# Swap by swap: a nanobody against a transporter-associated domain

The target is a transporter-associated domain-containing protein from Bacteroidota.

Target sequence: MEEIIGDIKDEFDDEESGNKKIDDFTYIFEGKTMINDVCKAMALPTDTFETTRGDSDSLAGLVLEIAGKFPLVNEEVIAGDFTFVPLEINKNRLDKIRVVIREKETAA

Starting nanobody: QVQLVESGGGLVQAGGSLRLSCAASGSTSGILIMGWYRQAPGKQRELVAAITSGGRLNYGDFVKGRFTISRGNAKNTVYLQMNSLSVEDTAVYYCAAVQRGGGGGYQQYWGQGTQVTVSS

Predicted complex (target, then binder):
Amino acid sequence: MEEIIGDIKDEFDDEESGNKKIDDFTYIFEGKTMINDVCKAMALPTDTFETTRGDSDSLAGLVLEIAGKFPLVNEEVIAGDFTFVPLEINKNRLDKIRVVIREKETAA
Amino acid sequence: QVQLVESGGGLVQAGGSLRLSCAASGSTSGILIMGWYRQAPGKQRELVAAITSGGRLNYGDFVKGRFTISRGNAKNTVYLQMNSLSVEDTAVYYCAAVQRGGGGGYQQYWGQGTQVTVSS
């Protein structure tokens, strides 16, 4: 009930634990980050990964579904224009994942 | 947590076939991937075959069409049909599952392994 009086500033804080924008094409997320939040952070439609995610709700689950196995650190997992690279794996948990959108080339 | 029990290993002559089975029991909700790995003495464990909850199949390059993974009707059992076996296929074969854990992560679980020995 007291939340009506509460903190206004928290909606504007960019304190996502472990999540970083590196550039317009490259982000790093914690593996537990929800797919919808990944899409929001990267300014993508929420259905961007609908055909590849299977039953997964998290980025880690998406990467596992695409790879079809538990990937190694630094192994590239590719789906369409996206490359996923596990950066940290702790106790068989994908803790940090780099997400890269491939830059399109217009030269023939 | 999921528990995995393999069966069907044994001794077989080169050129022969074996069918491995793996049953998942215990807490089986949230299994994303089930499959098979193998490890020969002095070698690293390597992927043989896996199937995801979405139906995607993944085979190790060495399989070359000789092995087929399939899933039982209840989706808590996977099978590995191994044909045209050679001495190089001798290894311990481990069932593996990737299951959603607490906190939104995924964990990989292993069975105890079943020995496959291919004699020349």
């Amino acid at each position: 009930m007291e939340e009506i009086i509460g903190d206004i500033k928290d909606e504007f804080d960019d304190e996502e634990s472990g999540n970083k924008k590196i550039d317009d094409f490259t982000y790093i997320f914690e593996g537990k980050t929800m797919i919808n939040d990944v899409c929001k952070a990267m300014a993508l439609p929420t259905d961007t990964f609908e055909t590849t995610r299977g039953d997964s709700d998290s980025l880690a689950g998406l990467v596992l579904e695409i790879a079809g196995k538990f990937p190694l650190v630094n192994e590239e997992v590719i789906a369409g224009d996206f490359t996923f690279v596990p950066l940290e794996i702790n106790k068989n948990r994908l803790d940090k994942i780099r997400v890269v959108i491939r830059e399109k080339e217009t030269a023939a | 947590q999921v528990q995995l029990v393999e069966s069907g290993g044994g001794l077989v002559q080169a050129g022969g076939s074996l069918r491995l089975s793996c049953a998942a029991s215990g807490s089986t909700s949230g299994i994303l991937i089930m499959g098979w790995y193998r490890q020969a003495p002095g070698k690293q464990r390597e992927l043989v075959a896996a199937i995801t909850s979405g139906g995607r199949l993944n085979y190790g390059d060495f399989v070359k069409g000789r092995f087929t993974i399939s899933r039982g009707n209840a989706k808590n059992t996977v099978y590995l049909q191994m044909n045209s076996l050679s001495v190089e296929d001798t290894a311990v074969y481990y069932c593996a599952a990737v299951q959603r854990g607490g906190g939104g992560g995924y964990q990989q679980y292993w069975g105890q392994g079943t020995q496959v020995t291919v004699s020349s």

Every structure and binding effect described here is a computed prediction rather than a measurement.

## 1. R56V

True or false: R56V would cost the starting nanobody some of its binding.

Prediction: true, binding is lost. The binder's Arg56, in CDR2, hydrogen-bonds to the backbone of target Glu65 and Ile66 and rests against Ile66. A valine side chain cannot make those bonds, which may explain the loss, though the variant has no reliable modelled pose.

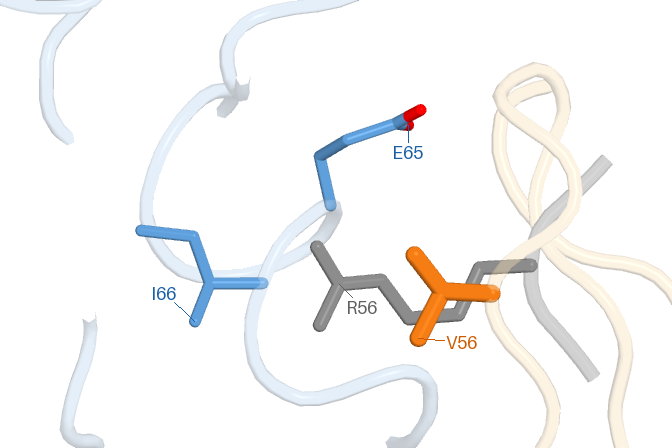
R56V beside target Glu65 and Ile66, with the old side chain in gray, the new one in orange and target residues in blue. In every panel, a dashed line is a polar contact in that particular model; some don't hold up in repeat predictions, and the text doesn't count them.

## 2. I33G

How does I33G look for binding?

Prediction: poor; binding deteriorates. In CDR1, the binder's Ile33 sits against target Leu64, Gly68 and Lys69. The variant's placement is uncertain, but removing the side chain probably leaves that surface uncovered.

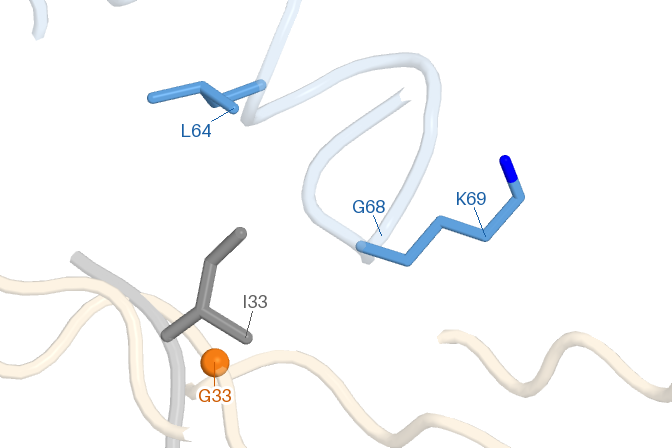
I33G beside target Leu64, Gly68 and Lys69.

## 3. I33N

Is the I33N variant expected to be the better binder?

Prediction: no, it is worse than the start. Asparagine is near isoleucine in size, but its polar amide seems a poor partner for the target's greasy Leu64. There is no dependable structure to check this against.

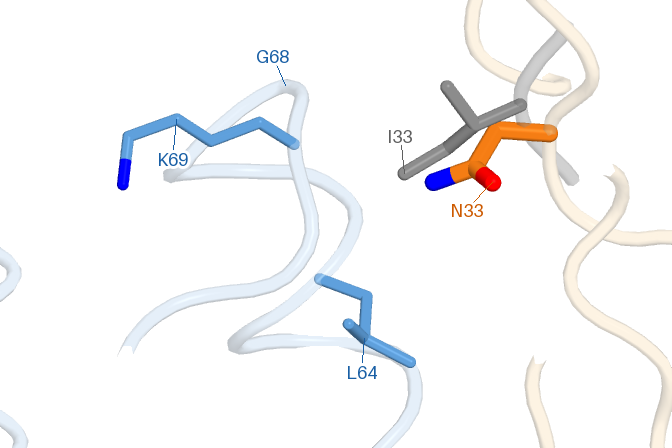
I33N with target Leu64, Gly68 and Lys69.

## 4. I33L

Can the I33L variant out-bind the starting design?

Prediction: no, it falls short. Leucine keeps the size and hydrophobicity of the binder's Ile33 but branches at a different carbon. Its contacts are uncertain, yet alongside glycine and asparagine, it suggests that isoleucine's particular shape matters.

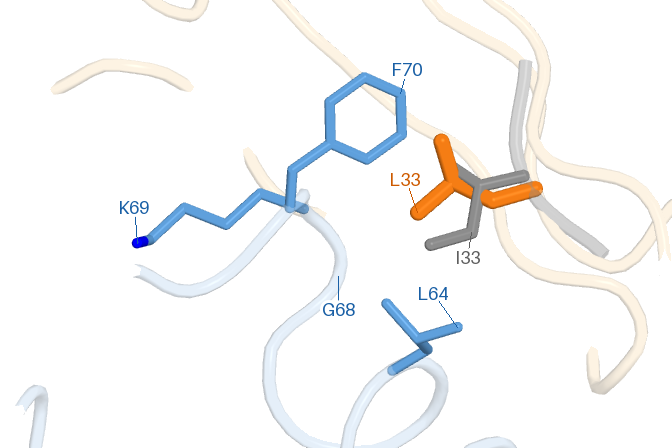
I33L with target Leu64, Gly68, Lys69 and Phe70.

## 5. S53R

Does the S53R variant bind the target more tightly than the starting design?

Prediction: yes, far more tightly. The binder's Ser53, in CDR2, only grazes target Asp55 and Glu65. Arginine is long enough to form a salt bridge with Asp55, and this charge pairing probably drives the gain.

The neighbors adjust too. Binder Thr52 moves from target Glu65 to Gly68, binder Asn58 bonds to that glycine's backbone, and binder Val98 meets target Leu64, while binder Leu32 leaves target Gly61. S53R is carried forward.

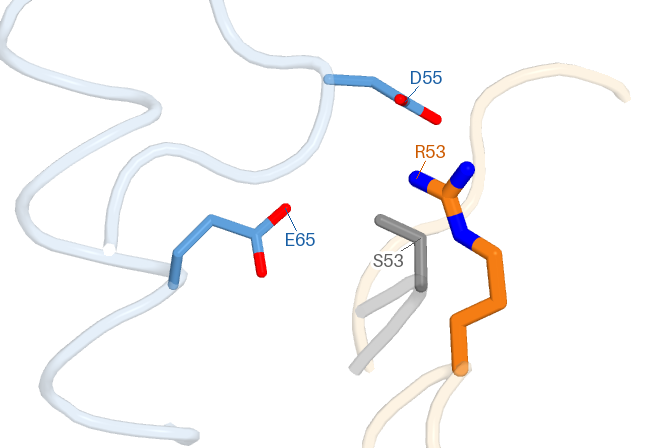
S53R beside target Asp55 and Glu65.

## 6. R56Y

True or false: R56Y would weaken the binding of the best design so far.

Prediction: true, and by a large margin. The binder's Arg56 still hydrogen-bonds to the backbone of target Glu65 and Ile66. A rigid tyrosine ring probably cannot reproduce those bonds, although no trustworthy pose emerges for it.

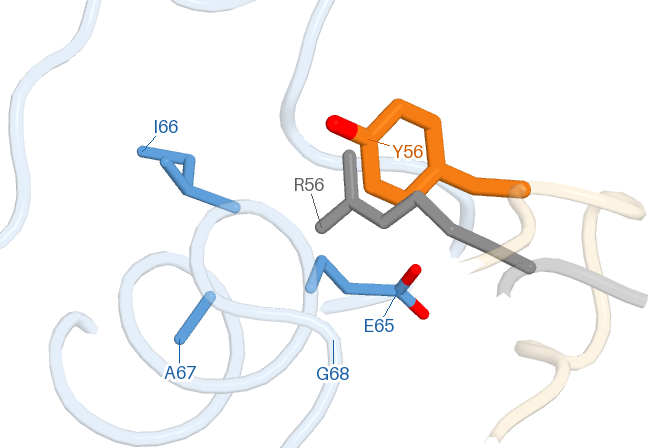
R56Y with target Glu65, Ile66, Ala67 and Gly68.

## 7. Q108L

How does Q108L look for binding?

Prediction: promising; binding improves. In CDR3, the binder's Gln108 touches target Phe70 and shares a backbone-to-backbone hydrogen bond with target Asn92. Leucine keeps both and also nestles against Asn92, which binder Gln107 stops doing. A nonpolar side chain plausibly suits the aromatic ring better than an amide does. Q108L joins S53R in the best design so far.

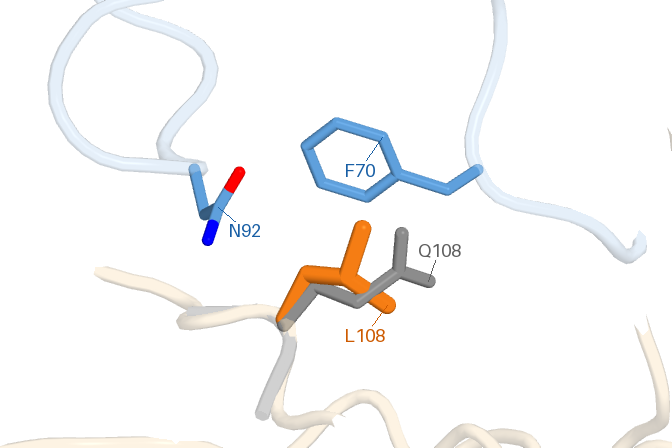
Q108L beside target Phe70 and Asn92.

## 8. R100H+G104Y

Is the R100H+G104Y variant expected to be the better binder?

Prediction: no, it is far worse. Both swaps lie in CDR3. The binder's Arg100 forms a salt bridge with target Asp57, whereas the shorter, mostly neutral histidine merely touches target Asp55. Binder Tyr104 keeps glycine's backbone bond to target Ser58 and adds contact with target Lys32.

Elsewhere, binder Leu32 and Val98 leave target Leu64, and binder Gln107 loses its bond to the backbone of target Lys91. Either swap could be responsible.

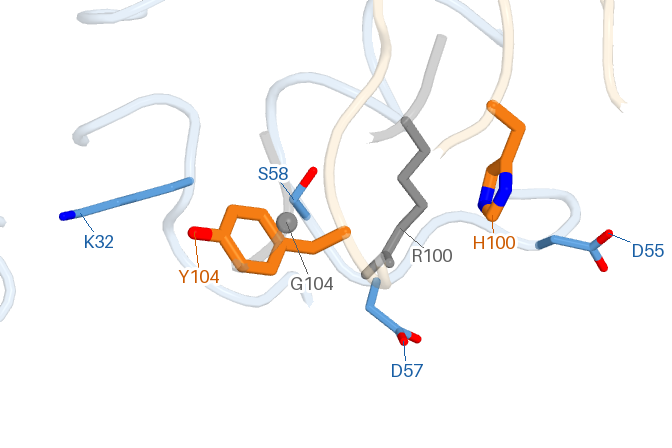
R100H+G104Y with target Lys32, Asp55, Asp57 and Ser58.

## 9. R56Y

With Q108L now in place, can the R56Y variant out-bind the best design so far?

Prediction: no, it falls far short. This time the contacts can be read: binder Tyr56 leans on target Gly68, without arginine's bonds to the backbone of Glu65 and Ile66. Binder Arg53 also loses its salt bridge to target Asp55, and binder Asn58 its bond to target Gly68. Ring packing seems a poor trade for this polar network.

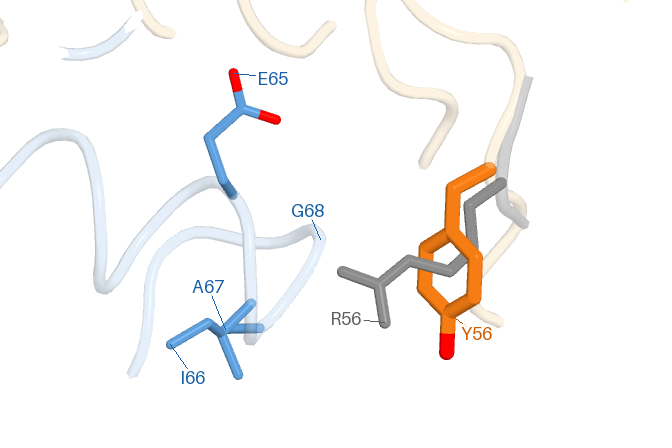
R56Y beside target Glu65, Ile66, Ala67 and Gly68.

## 10. I33T+R53N

Does the I33T+R53N variant bind more tightly than the best design so far?

Prediction: no, binding is much weaker. Threonine puts a hydroxyl where binder Ile33 meets target Leu64, Gly68 and Lys69. Asparagine removes the charge of binder Arg53, which here pairs with both Asp55 and Glu65 on the target. Each looks costly, but their effects cannot be separated and the variant's pose is uncertain.

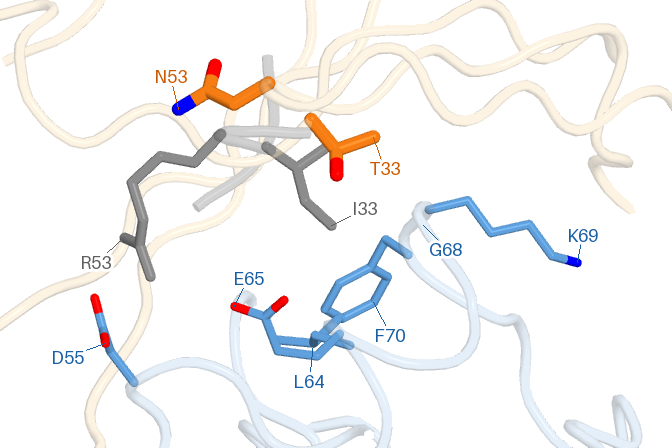
I33T+R53N with target Asp55, Leu64, Glu65, Gly68, Lys69 and Phe70.

## 11. G104S

True or false: G104S would cost the nanobody some of its binding.

Prediction: true, a great deal is lost. Like glycine, binder Ser104 bonds through its backbone to target Ser58, and it adds packing and a hydrogen bond with target Lys32. However, binder Leu32 comes away from target Leu64 and Glu65, and binder Gln107 from target Arg93. The loop may need glycine's backbone freedom, which would also fit the variant containing G104Y.

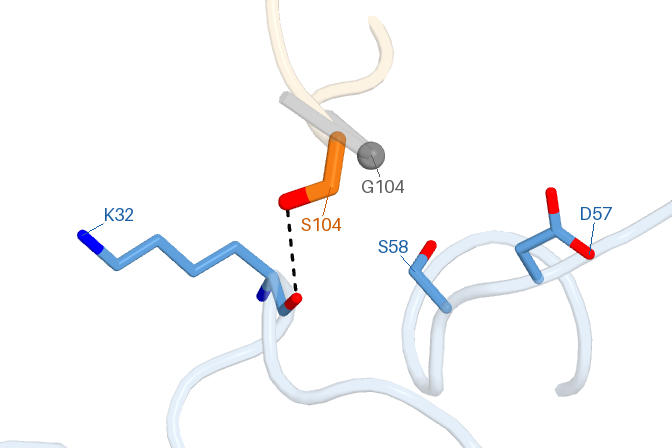
G104S with target Lys32, Asp57 and Ser58.

## 12. R53K

How does R53K look for binding?

Prediction: unremarkable, with binding about the same. Binder Lys53 keeps the salt bridge to target Asp55 but not the one to Glu65, while binder Gln107 gains a hydrogen bond to target Arg93. A positive charge that reaches Asp55 appears to be what counts. The best design so far keeps arginine.

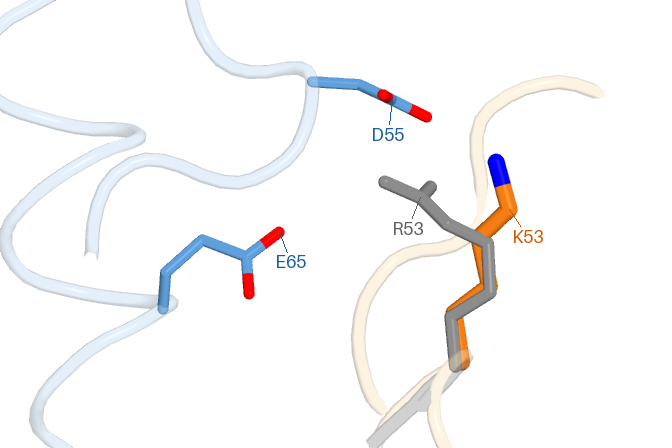
R53K beside target Asp55 and Glu65.

## 13. L32F

Is the L32F variant expected to be the better binder?

Prediction: no, it is much worse. At this CDR1 position, phenylalanine touches target Leu64 and Glu65 just as leucine does, so its own contacts do not explain the drop. The larger ring may displace its neighbors: binder Arg53 loses target Asp55, binder Val98 loses target Leu64, and binder Arg100 trades target Asp57 for Ser56 and Glu65.

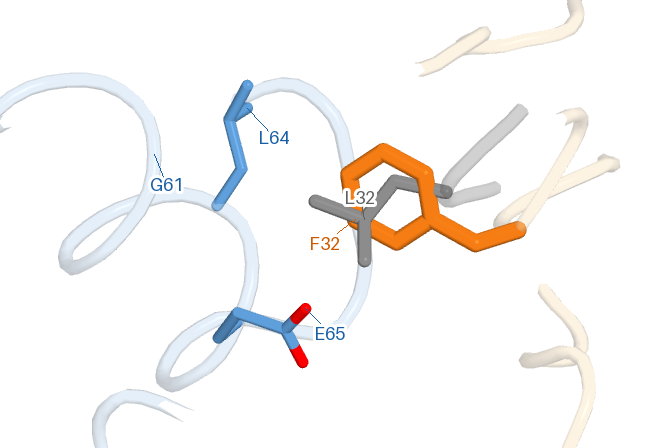
L32F with target Gly61, Leu64 and Glu65.

## 14. R53I

Can the R53I variant out-bind the best design so far?

Prediction: no, it falls far short. The salt bridges from binder Arg53 to target Asp55 and Glu65 vanish, and isoleucine finds no lasting partner. Binder Leu32 also loses touch with Glu65. Since lysine is tolerated and serine does poorly, this acidic patch seems to call for a long, positive side chain.

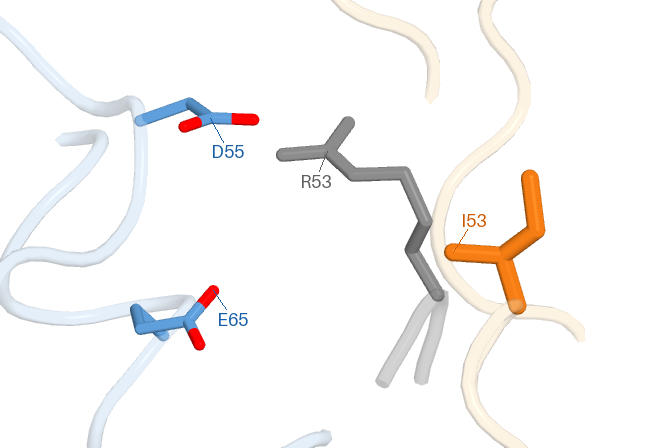
R53I beside target Asp55 and Glu65.

## 15. R56F+Y106F

Does the R56F+Y106F variant bind more tightly than the best design so far?

Prediction: no, binding is far weaker. Phenylalanine cannot replace the hydrogen bonds from binder Arg56 to the target backbone. In CDR3, binder Tyr106 covers target Ala60, Gly61 and Leu64 and hydrogen-bonds to Ser56, and the swap removes its hydroxyl. Earlier variants make R56F a likely contributor, but with no reliable pose and no separate test, the effect of Y106F is unknown.

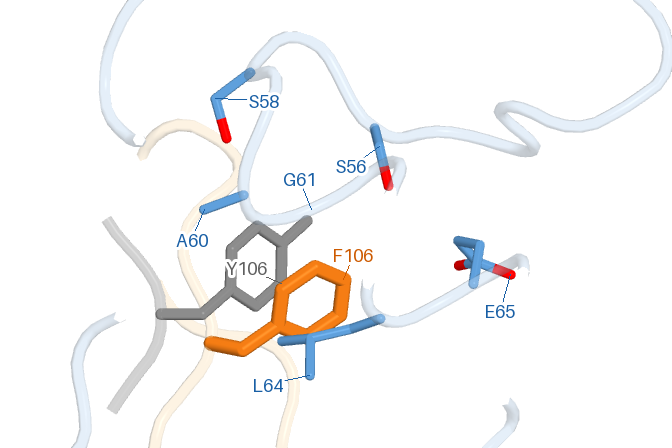
Y106F with target Ser56, Ser58, Ala60, Gly61, Leu64 and Glu65.

## 16. L108T

True or false: L108T would weaken binding to the target.

Prediction: true, and sharply. The binder's Leu108 lies against target Phe70 and Asn92 and pairs with the latter's backbone. Threonine is shorter than both leucine and the original glutamine, so it may fail to reach Phe70. Its actual placement is unresolved.

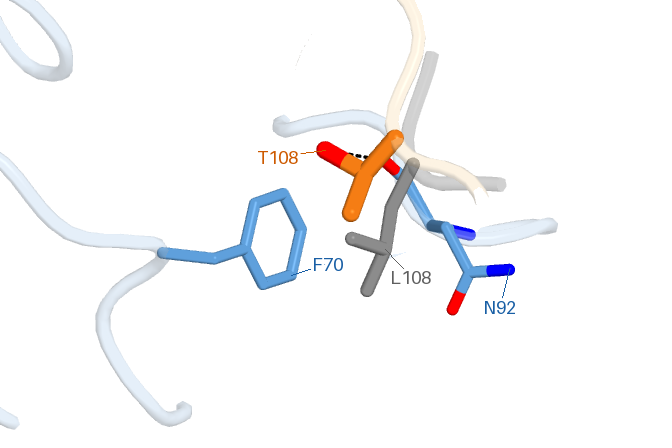
L108T beside target Phe70 and Asn92.

## 17. T52M+G105E

How does T52M+G105E look for binding?

Prediction: promising; binding improves. In CDR2, binder Thr52 touches target Gly68, and the longer methionine reaches Glu65 as well. In CDR3, binder Gly105 only brushes target Lys32, whereas glutamate lies against Lys32 and Arg93 and forms a salt bridge with the latter, despite the like charge of target Asp95 nearby.

Binder Arg100 and Gln107 gain hydrogen bonds to the target's Asp55 backbone and Arg93, respectively. In exchange, binder Leu32, Ile33 and Arg56 lose their respective contacts with target Glu65, Gly68 and Ile66. The added packing and charge pairing may both help, but neither swap is tested alone. Both are kept.

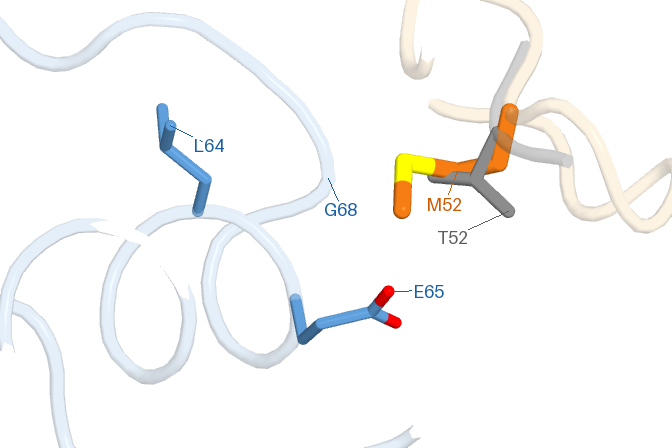
T52M with target Leu64, Glu65 and Gly68.

## What this target wants from a binder

The best design overall is T52M+S53R+G105E+Q108L, predicted to bind far better than the start through a confidently modelled interface.

Final nanobody: QVQLVESGGGLVQAGGSLRLSCAASGSTSGILIMGWYRQAPGKQRELVAAIMRGGRLNYGDFVKGRFTISRGNAKNTVYLQMNSLSVEDTAVYYCAAVQRGGGGEYQLYWGQGTQVTVSS

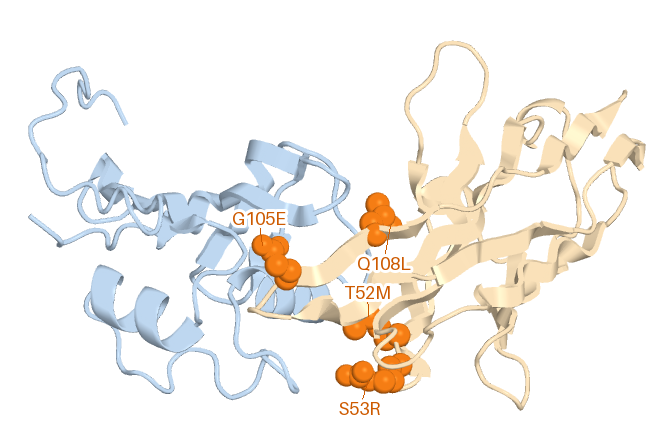
The final complex, with the target in pale blue, the binder in pale orange and the side chains that differ from the start as orange spheres.

The predictions favor matching the target's charges. Binder position 53 needs arginine or lysine to reach target Asp55. Binder Arg100 pairs with target Asp57 and binder Glu105 with target Arg93, though neither is tested alone. At binder position 56, arginine's hydrogen bonding to the target backbone is preferred over valine or an aromatic ring.

Around target Leu64 and Phe70, they favor closely fitted hydrophobic side chains: isoleucine at binder position 33 and leucine at 108, accompanied by Val98 and Tyr106, with Met52 covering target Glu65 and Gly68.

They argue against removing the positive charge at binder position 53 or 56, reshaping Ile33, shortening Leu108, enlarging Leu32 to phenylalanine or giving Gly104 a side chain. In these models, a new contact can be a bad bargain when it comes with losses elsewhere in the interface.